User: One glutamate on a helix of my target, a polyketide cyclase/dehydrase from Actinomycetes, is ringed by tyrosines, leucines and an arginine from my 63-residue minibinder.
The target sequence is: MDVVDGWPAEFDPRTAPVYTRNEIRTSLAAEQLWPALVAAPDWPQWYSGARQVEIRGGGAVLTATSHFTWRTLGVRVRTQVSEFAPARRLAWRGTGPGAAGYHRWILTPTADGGCVVVTEEVQTGPVARLRAGRLRRSLLANHQRWVEGLVEVSGTTSPLR
The starting binder is: SKAREFIRFAFELLEIFSARGPDAEQRAEQLRERFREYFRNSPPGYIENFDQFFDYLRERYRR

Computed backbone of the complex, before any changes:
């Protein structure tokens, strides 16, 4: 499965029509962020880019084998978790009308006890090609709110000092 | 909601391990028993995710 930089071959950010990367640095540890990140059905409570997140089988949290459906930025997609390493990595692949994507989260501890959060997405397909510029701008704006929201919700509910 | 309750259990587990107390493993196991009881009629993904996070935290905060 691994290709250059660990992307699946069909989702190579160097050749795909859409690639976005967002990041945030926080004093929260990775394990303080992880519970809210994997509780996908709860994302709409703090991130407006997600709605109607439903895990197949009725689960409340993602696992390494989860399939889920949701509306992301207004588009209904079918999604399958592809990478899952507690407090370190979460990635999924998804399909919607005329587009497919691979989305990954990487949580990297920093020396001061905090974390750098990176979220990246590659999209392919005819809709992604035709609307690449507009889609890229929309993803960058919303994914920045997503990483900021994750830090905010995790900081207000975490028991750590 | 069940997602919110999962988050509360997960944060309690984090508090137990990060405090590094002498009874951390025993207290964490007692919390896991309460979690299993609370989610006993829920899809198995809750227990699987909680157990994976449990193992991660135990290793992360090993004394």
């Amino acid at each position: 499965m691994d290709v250059v930089d660990g992307w699946p071959a069909e989702f190579d950010p160097r050749t795909a029509p859409v690639y976005t990367r967002n990041e945030i640095r926080t004093s929260l540890a990775a394990e303080q962020l992880w519970p809210a990140l994997v509780a996908a059905p709860d994302w709409p409570q703090w991130y407006s880019g997600a709605r109607q997140v439903e895990i197949r089988g009725g689960g409340a949290v993602l696992t390494a084998t989860s399939h889920f459906t949701w509306r992301t930025l207004g588009v209904r997609v079918r999604t399958q978790v592809s990478e899952f390493a507690p407090a370190r990595r979460l990635a999924w692949r998804g399909t919607g009308p005329g587009a497919a994507g691979y989305h990954r989260w990487i949580l990297t501890p920093t020396a001061d006890g905090g974390c750098v959060v990176v979220t990246e997405e590659v999209q392919t397909g005819p809709v992604a090609r035709l609307r690449a510029g507009r889609l890229r701008r929309s993803l960058l704006a919303n994914h920045q709110r997503w990483v900021e929201g994750l830090v905010e919700v995790s900081g207000t509910t975490s028991p750590l000092r | 909601s069940k997602a919110r309750e999962f988050i509360r259990f997960a944060f309690e587990l984090l508090e137990i391990f990060s405090a590094r107390g002498p009874d951390a493993e025993q207290r964490a196991e007692q919390l896991r028993e309460r979690f299993r009881e609370y989610f006993r009629n829920s899809p198995p993904g809750y227990i699987e995710n909680f157990d994976q996070f449990f193992d991660y935290l135990r290793e992360r905060y090993r004394r």

Advisor: That is the target's Glu31. Every structure and binding outcome here is computed, not measured. Each mutant is compared with the reference, meaning the best design so far.

User: Hypothetically, would Y46K with R60E make binding worse or better?

Advisor: Far worse, by prediction. In the binder's third helix, Tyr46 rests on the target's Gly59 and Ala60, and Arg60 forms a salt bridge with the target's Glu31. The mutant has no reliable bound model. Facing Glu31 with another negative charge is a plausible cause, though losing the aromatic ring may also matter.

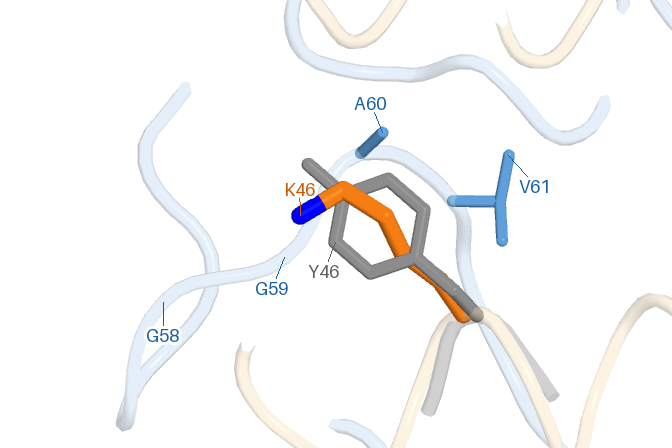
Y46K near target Gly59 and Ala60, with the old side chain gray, the new one orange and target residues blue. These views use one predicted model apiece and draw its polar contacts as dashes; a bond that most other predictions lack is treated as absent in the text.

User: Should I prioritize G45A with Y61F?

Advisor: No, predicted binding falls sharply. The binder's loop residue 45 only grazes the target as glycine or alanine. Its Tyr61, in the third helix, hydrogen-bonds to target Glu31, whereas phenylalanine lacks the hydroxyl and loses touch. Binder Phe53 also leaves Glu31. Either the missing bond or a stiffer loop could be responsible.

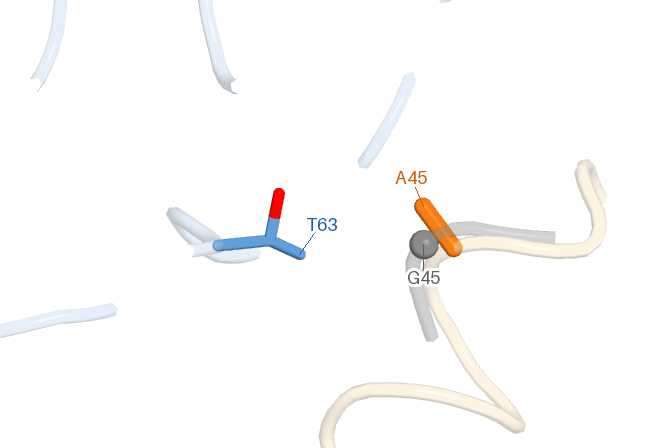
G45A beside target Thr63.

User: How does R4A stack up against the reference?

Advisor: Behind it in predicted binding. Arg4, in the binder's first helix, brushes the target's Asp42 and Gln45, while alanine brushes only Asp42. Such faint contacts do not readily explain the loss.

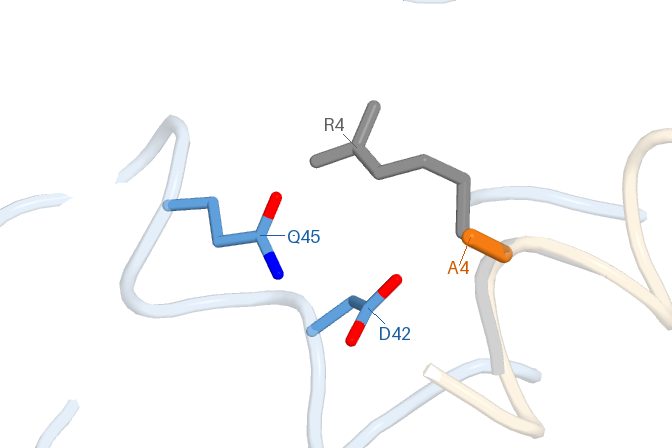
R4A near target Asp42 and Gln45.

User: Would L57M with R60V weaken or strengthen binding?

Advisor: The prediction is much weaker binding. Both third-helix residues meet target Glu31, Leu57 by packing and Arg60 by charge, and the mutant cannot be placed with confidence. Valine cannot form the salt bridge, but both replacements of Arg60 come with a second mutation, so its role remains an inference.

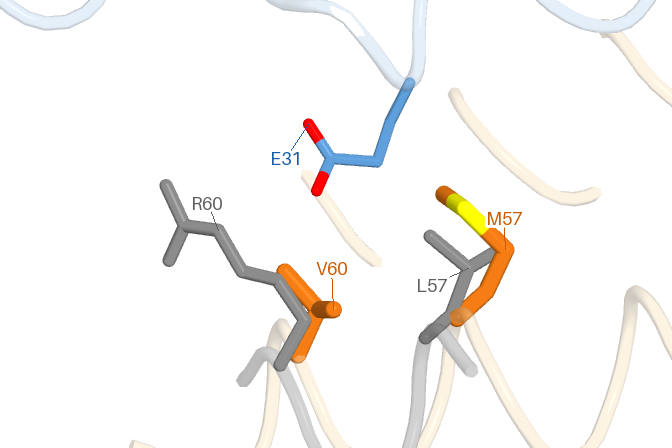
L57M and R60V around target Glu31.

User: Is L14I with Y56R worth prioritizing?

Advisor: No, expected binding drops steeply. The binder's first-helix Leu14 lies against target Glu31, Gln32 and Leu160. Its third-helix Tyr56 hydrogen-bonds to target Glu31 and Arg88 and covers Pro86 and Ala87. No dependable complex emerges for the mutant. Arginine may be repelled by Arg88, and isoleucine's branching may fit the helix poorly.

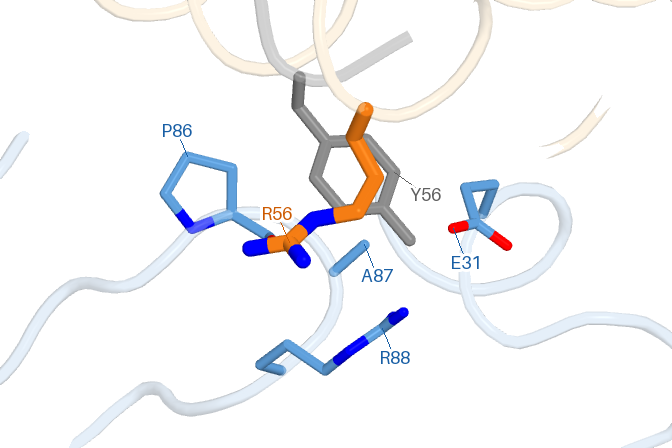
Y56R among target Glu31, Pro86, Ala87 and Arg88.

User: Where does P44G with N49T stand against the reference?

Advisor: Ahead in predicted binding, so it becomes the reference. The binder's loop residue Pro44 has no lasting target contact, while glycine skims target Gly57 and Gly59. In the third helix, Thr49 keeps the asparagine's contact with target Val61 and hydrogen bond to the Leu62 backbone, and also reaches Phe84. Threonine's methyl group may suit that hydrophobic patch, or the looser loop may help.

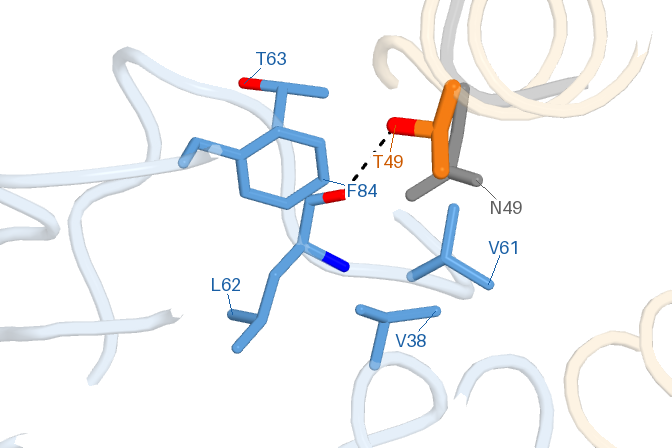
N49T near target Val61, Leu62 and Phe84.

User: Would F11H make the binder worse or better?

Advisor: Better, as modelled, and it is carried forward. Phe11, in the binder's first helix, lies across target Gln32, Pro35 and Thr157 through Pro159. Histidine still touches Pro35 and Pro159, meets Ser154, and hydrogen-bonds to the backbones of Gln32 and Thr157. Nearby contacts shift, and binder Thr49 leaves Phe84. The likely advantage is a ring that can also satisfy backbone polar groups.

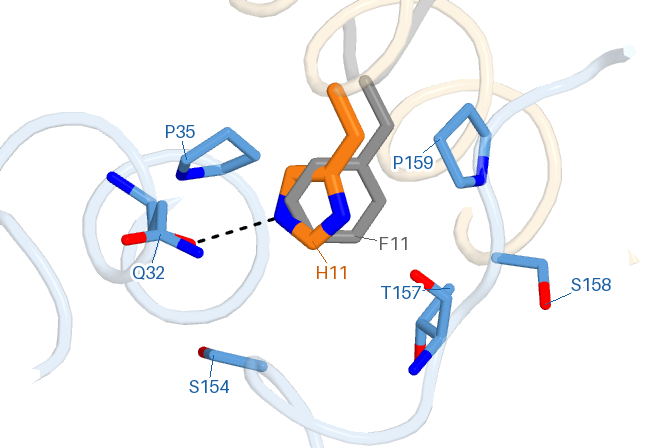
F11H among target Gln32, Pro35, Ser154, Thr157 and Pro159.

User: Should A3W with I7F be a priority?

Advisor: No, computed binding falls. Both sit in the binder's first helix. Tryptophan trades the alanine's contact with target Ala60 for Gln45, Trp46 and Val153, and phenylalanine adds Val153 to the isoleucine's contacts around Pro35. However, binder His11 slips off Pro35 and Pro159, and Arg4 loses the salt bridge to target Asp42 that it makes in the reference. The added bulk may displace the helix.

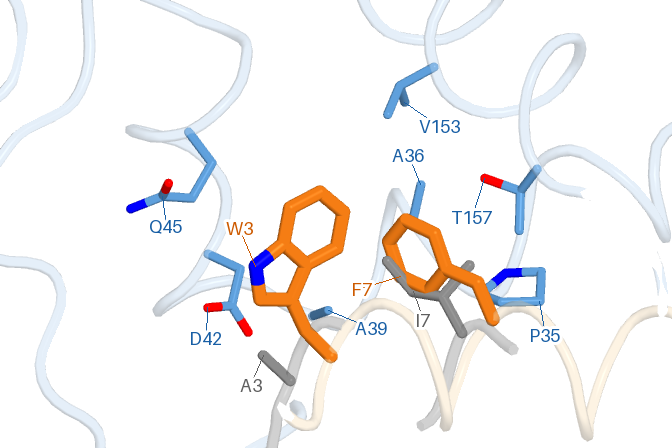
A3W and I7F near target Pro35, Asp42 and Val153.

User: How does R4Q with L31F compare?

Advisor: Roughly level in predicted binding, so the reference stays. Glutamine gives up the binder's salt bridge to target Asp42, while Phe31, in the binder's second helix, settles more firmly against target Leu160 than leucine does. Binder His11 loses its bond to Thr157. Gains and losses may cancel, or the salt bridge may count for little.

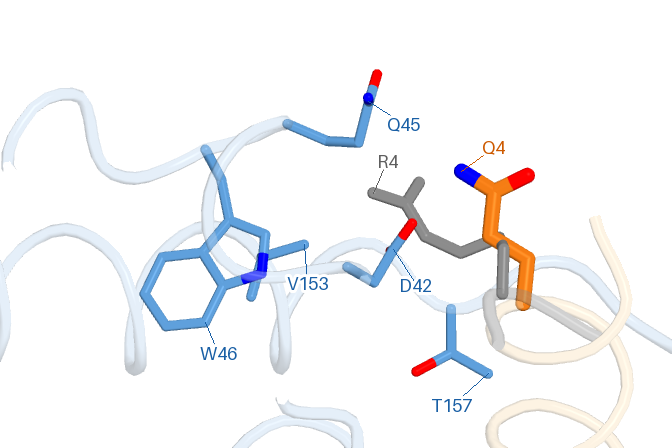
R4Q near target Asp42 and Gln45.

User: Would R27Y hurt or help binding?

Advisor: Neither, according to the prediction. This position in the binder's second helix has no sustained target contact with either side chain, so it is not carried forward.

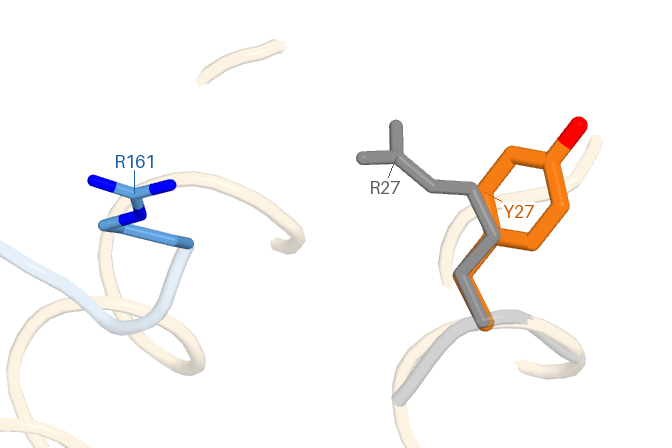
R27Y with target Arg161.

User: Should I prioritize K2I?

Advisor: There is no particular reason to, since expected binding is about unchanged. At the start of the binder's first helix, lysine and isoleucine both just graze target Ala60. Binder Ser1 and Arg4 gain contacts with target Asp42, without evident benefit.

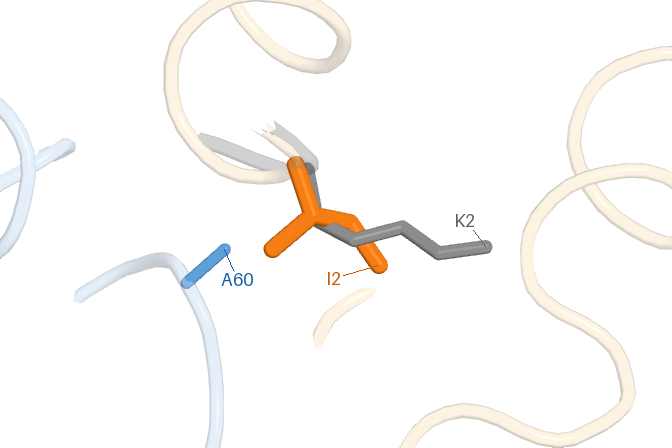
K2I beside target Ala60.

User: How does A3Y with G45A measure up?

Advisor: It trails the reference in predicted binding. Tyrosine keeps the first-helix alanine's contacts with target Asp42 and Ala60 and adds Pro41. The binder's Ala45 touches the target only lightly, but its neighbor Tyr46 loses contact with target Gly59 and a hydrogen bond to the Ala60 backbone. Both G45A mutants fare poorly, suggesting the loop needs glycine's flexibility, though neither isolates it.

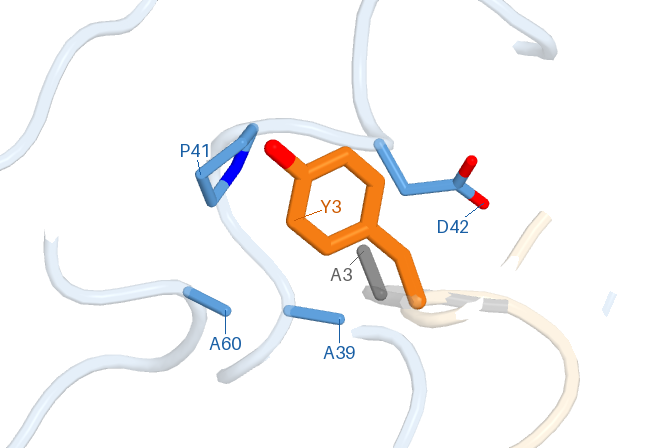
A3Y near target Pro41, Asp42 and Ala60.

User: Would Y56H with Y61F bind worse or better?

Advisor: About the same, by prediction, so the reference stands. Binder His56 keeps the tyrosine's hydrogen bond to target Glu31 and its contacts with Pro86 and Ala87, though not the bond to Arg88. A smaller polar ring seems adequate. Binder Tyr61 only brushes Glu31 in this reference, so phenylalanine has little to lose.

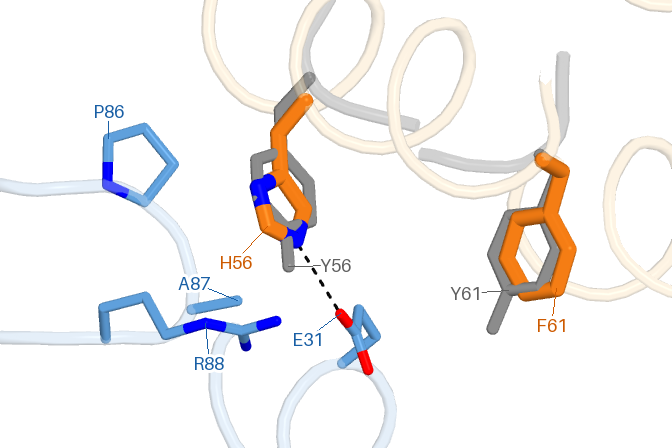
Y56H and Y61F near target Glu31, Pro86, Ala87 and Arg88.

User: Should I prioritize Q52L with F53Y?

Advisor: Yes, predicted binding rises, making this the new reference. In the binder's third helix, Gln52 merely skims target Phe84 and Pro86, whereas leucine nestles against Phe84, as Thr49 does again. Tyr53 keeps the phenylalanine's contact with target Trp34 and swaps packing against Glu31 and Pro35 for a hydrogen bond to the Glu31 backbone. Hydrophobic burial and the new hydroxyl could each contribute, despite the loss of binder Arg4's salt bridge.

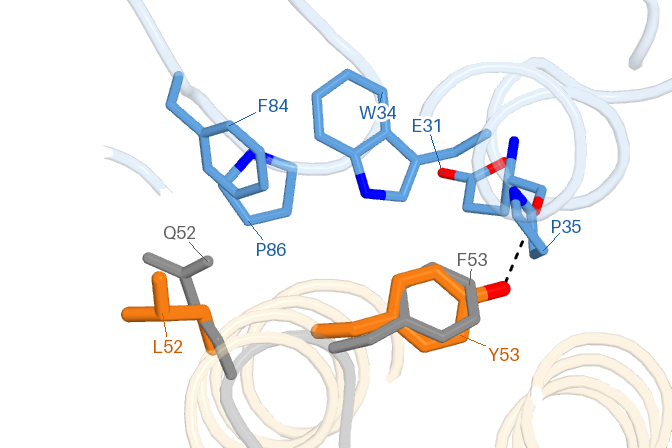
Q52L and F53Y near target Glu31, Trp34 and Phe84.

User: How does A10F with Y56L fare against the reference?

Advisor: Far behind in predicted binding. The binder's first-helix Ala10 sits against target Pro35, and Tyr56 links target Glu31 and Arg88. The mutant has no trustworthy bound structure. Phenylalanine may crowd Pro35, while leucine offers neither the ring nor the hydrogen bonding that tyrosine and histidine share.

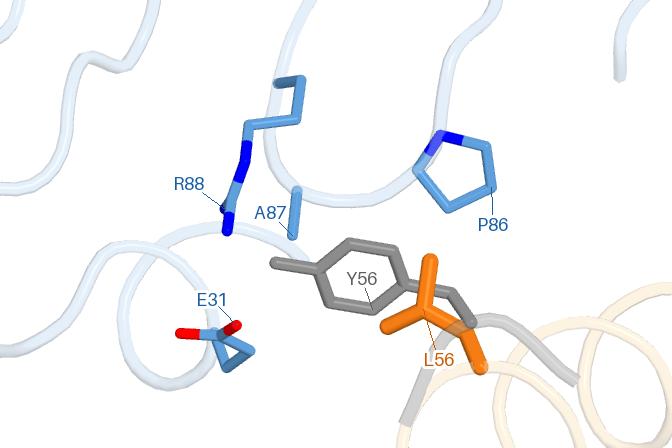
Y56L among target Glu31, Pro86, Ala87 and Arg88.

User: Would F9Y with A10M lower or raise binding?

Advisor: Lower it, the prediction says. In the binder's first helix, position 9 stays clear of the target with either ring. Met10 still meets target Pro35, but binder Phe6 leaves Pro35 and Ile7 shifts from target Ala36 to Ala39. Together with the A10F mutant, this suggests little room at position 10, although neither mutation comes alone.

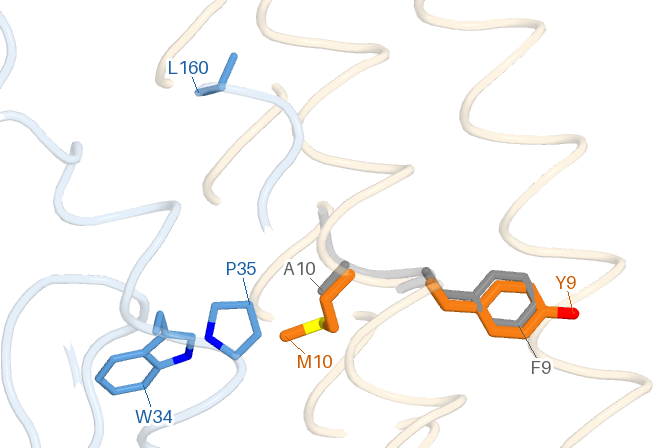
F9Y and A10M near target Trp34, Pro35 and Leu160.

User: Which design is best overall, and what does this target want?

Advisor: The best carries F11H, P44G, N49T, Q52L and F53Y. It has a confidently modelled interface and is predicted to bind far better than the start.
Its sequence is: SKAREFIRFAHELLEIFSARGPDAEQRAEQLRERFREYFRNSPGGYIETFDLYFDYLRERYRR

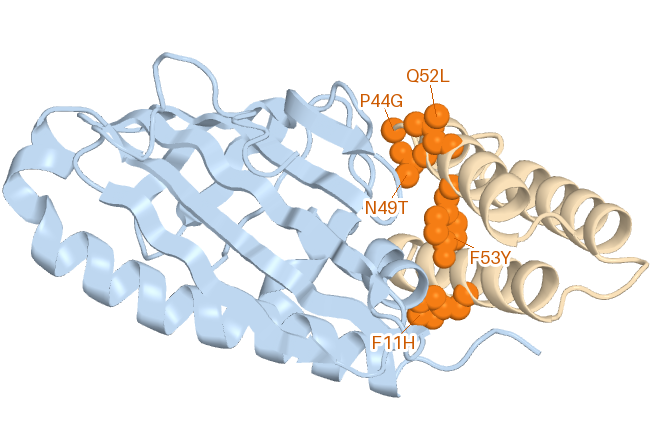
The final complex, with the target pale blue, the binder pale orange and side chains that differ from the start as orange spheres.

The predictions favor surrounding target Glu31 with polar partners: binder Arg60 for its charge, tyrosine or histidine at 56 for its side chain, and Tyr53 for its backbone, with Leu14 and Leu57 alongside. Around target Pro35, they favor the binder's Phe6, Ile7 and small Ala10, plus His11 to bond with the Gln32 backbone. Binder Thr49 and Leu52 cover target Phe84, while Tyr46 holds the target's loop from Gly59 to Val61, with glycines at binder positions 44 and 45.

The predictions argue against bulk at binder positions 3, 7 and 10, alanine at 4 or 45, arginine or leucine at 56, and giving up Arg60. Most of these lessons come from paired mutations, so the clearest evidence is for His11 and against Ala4.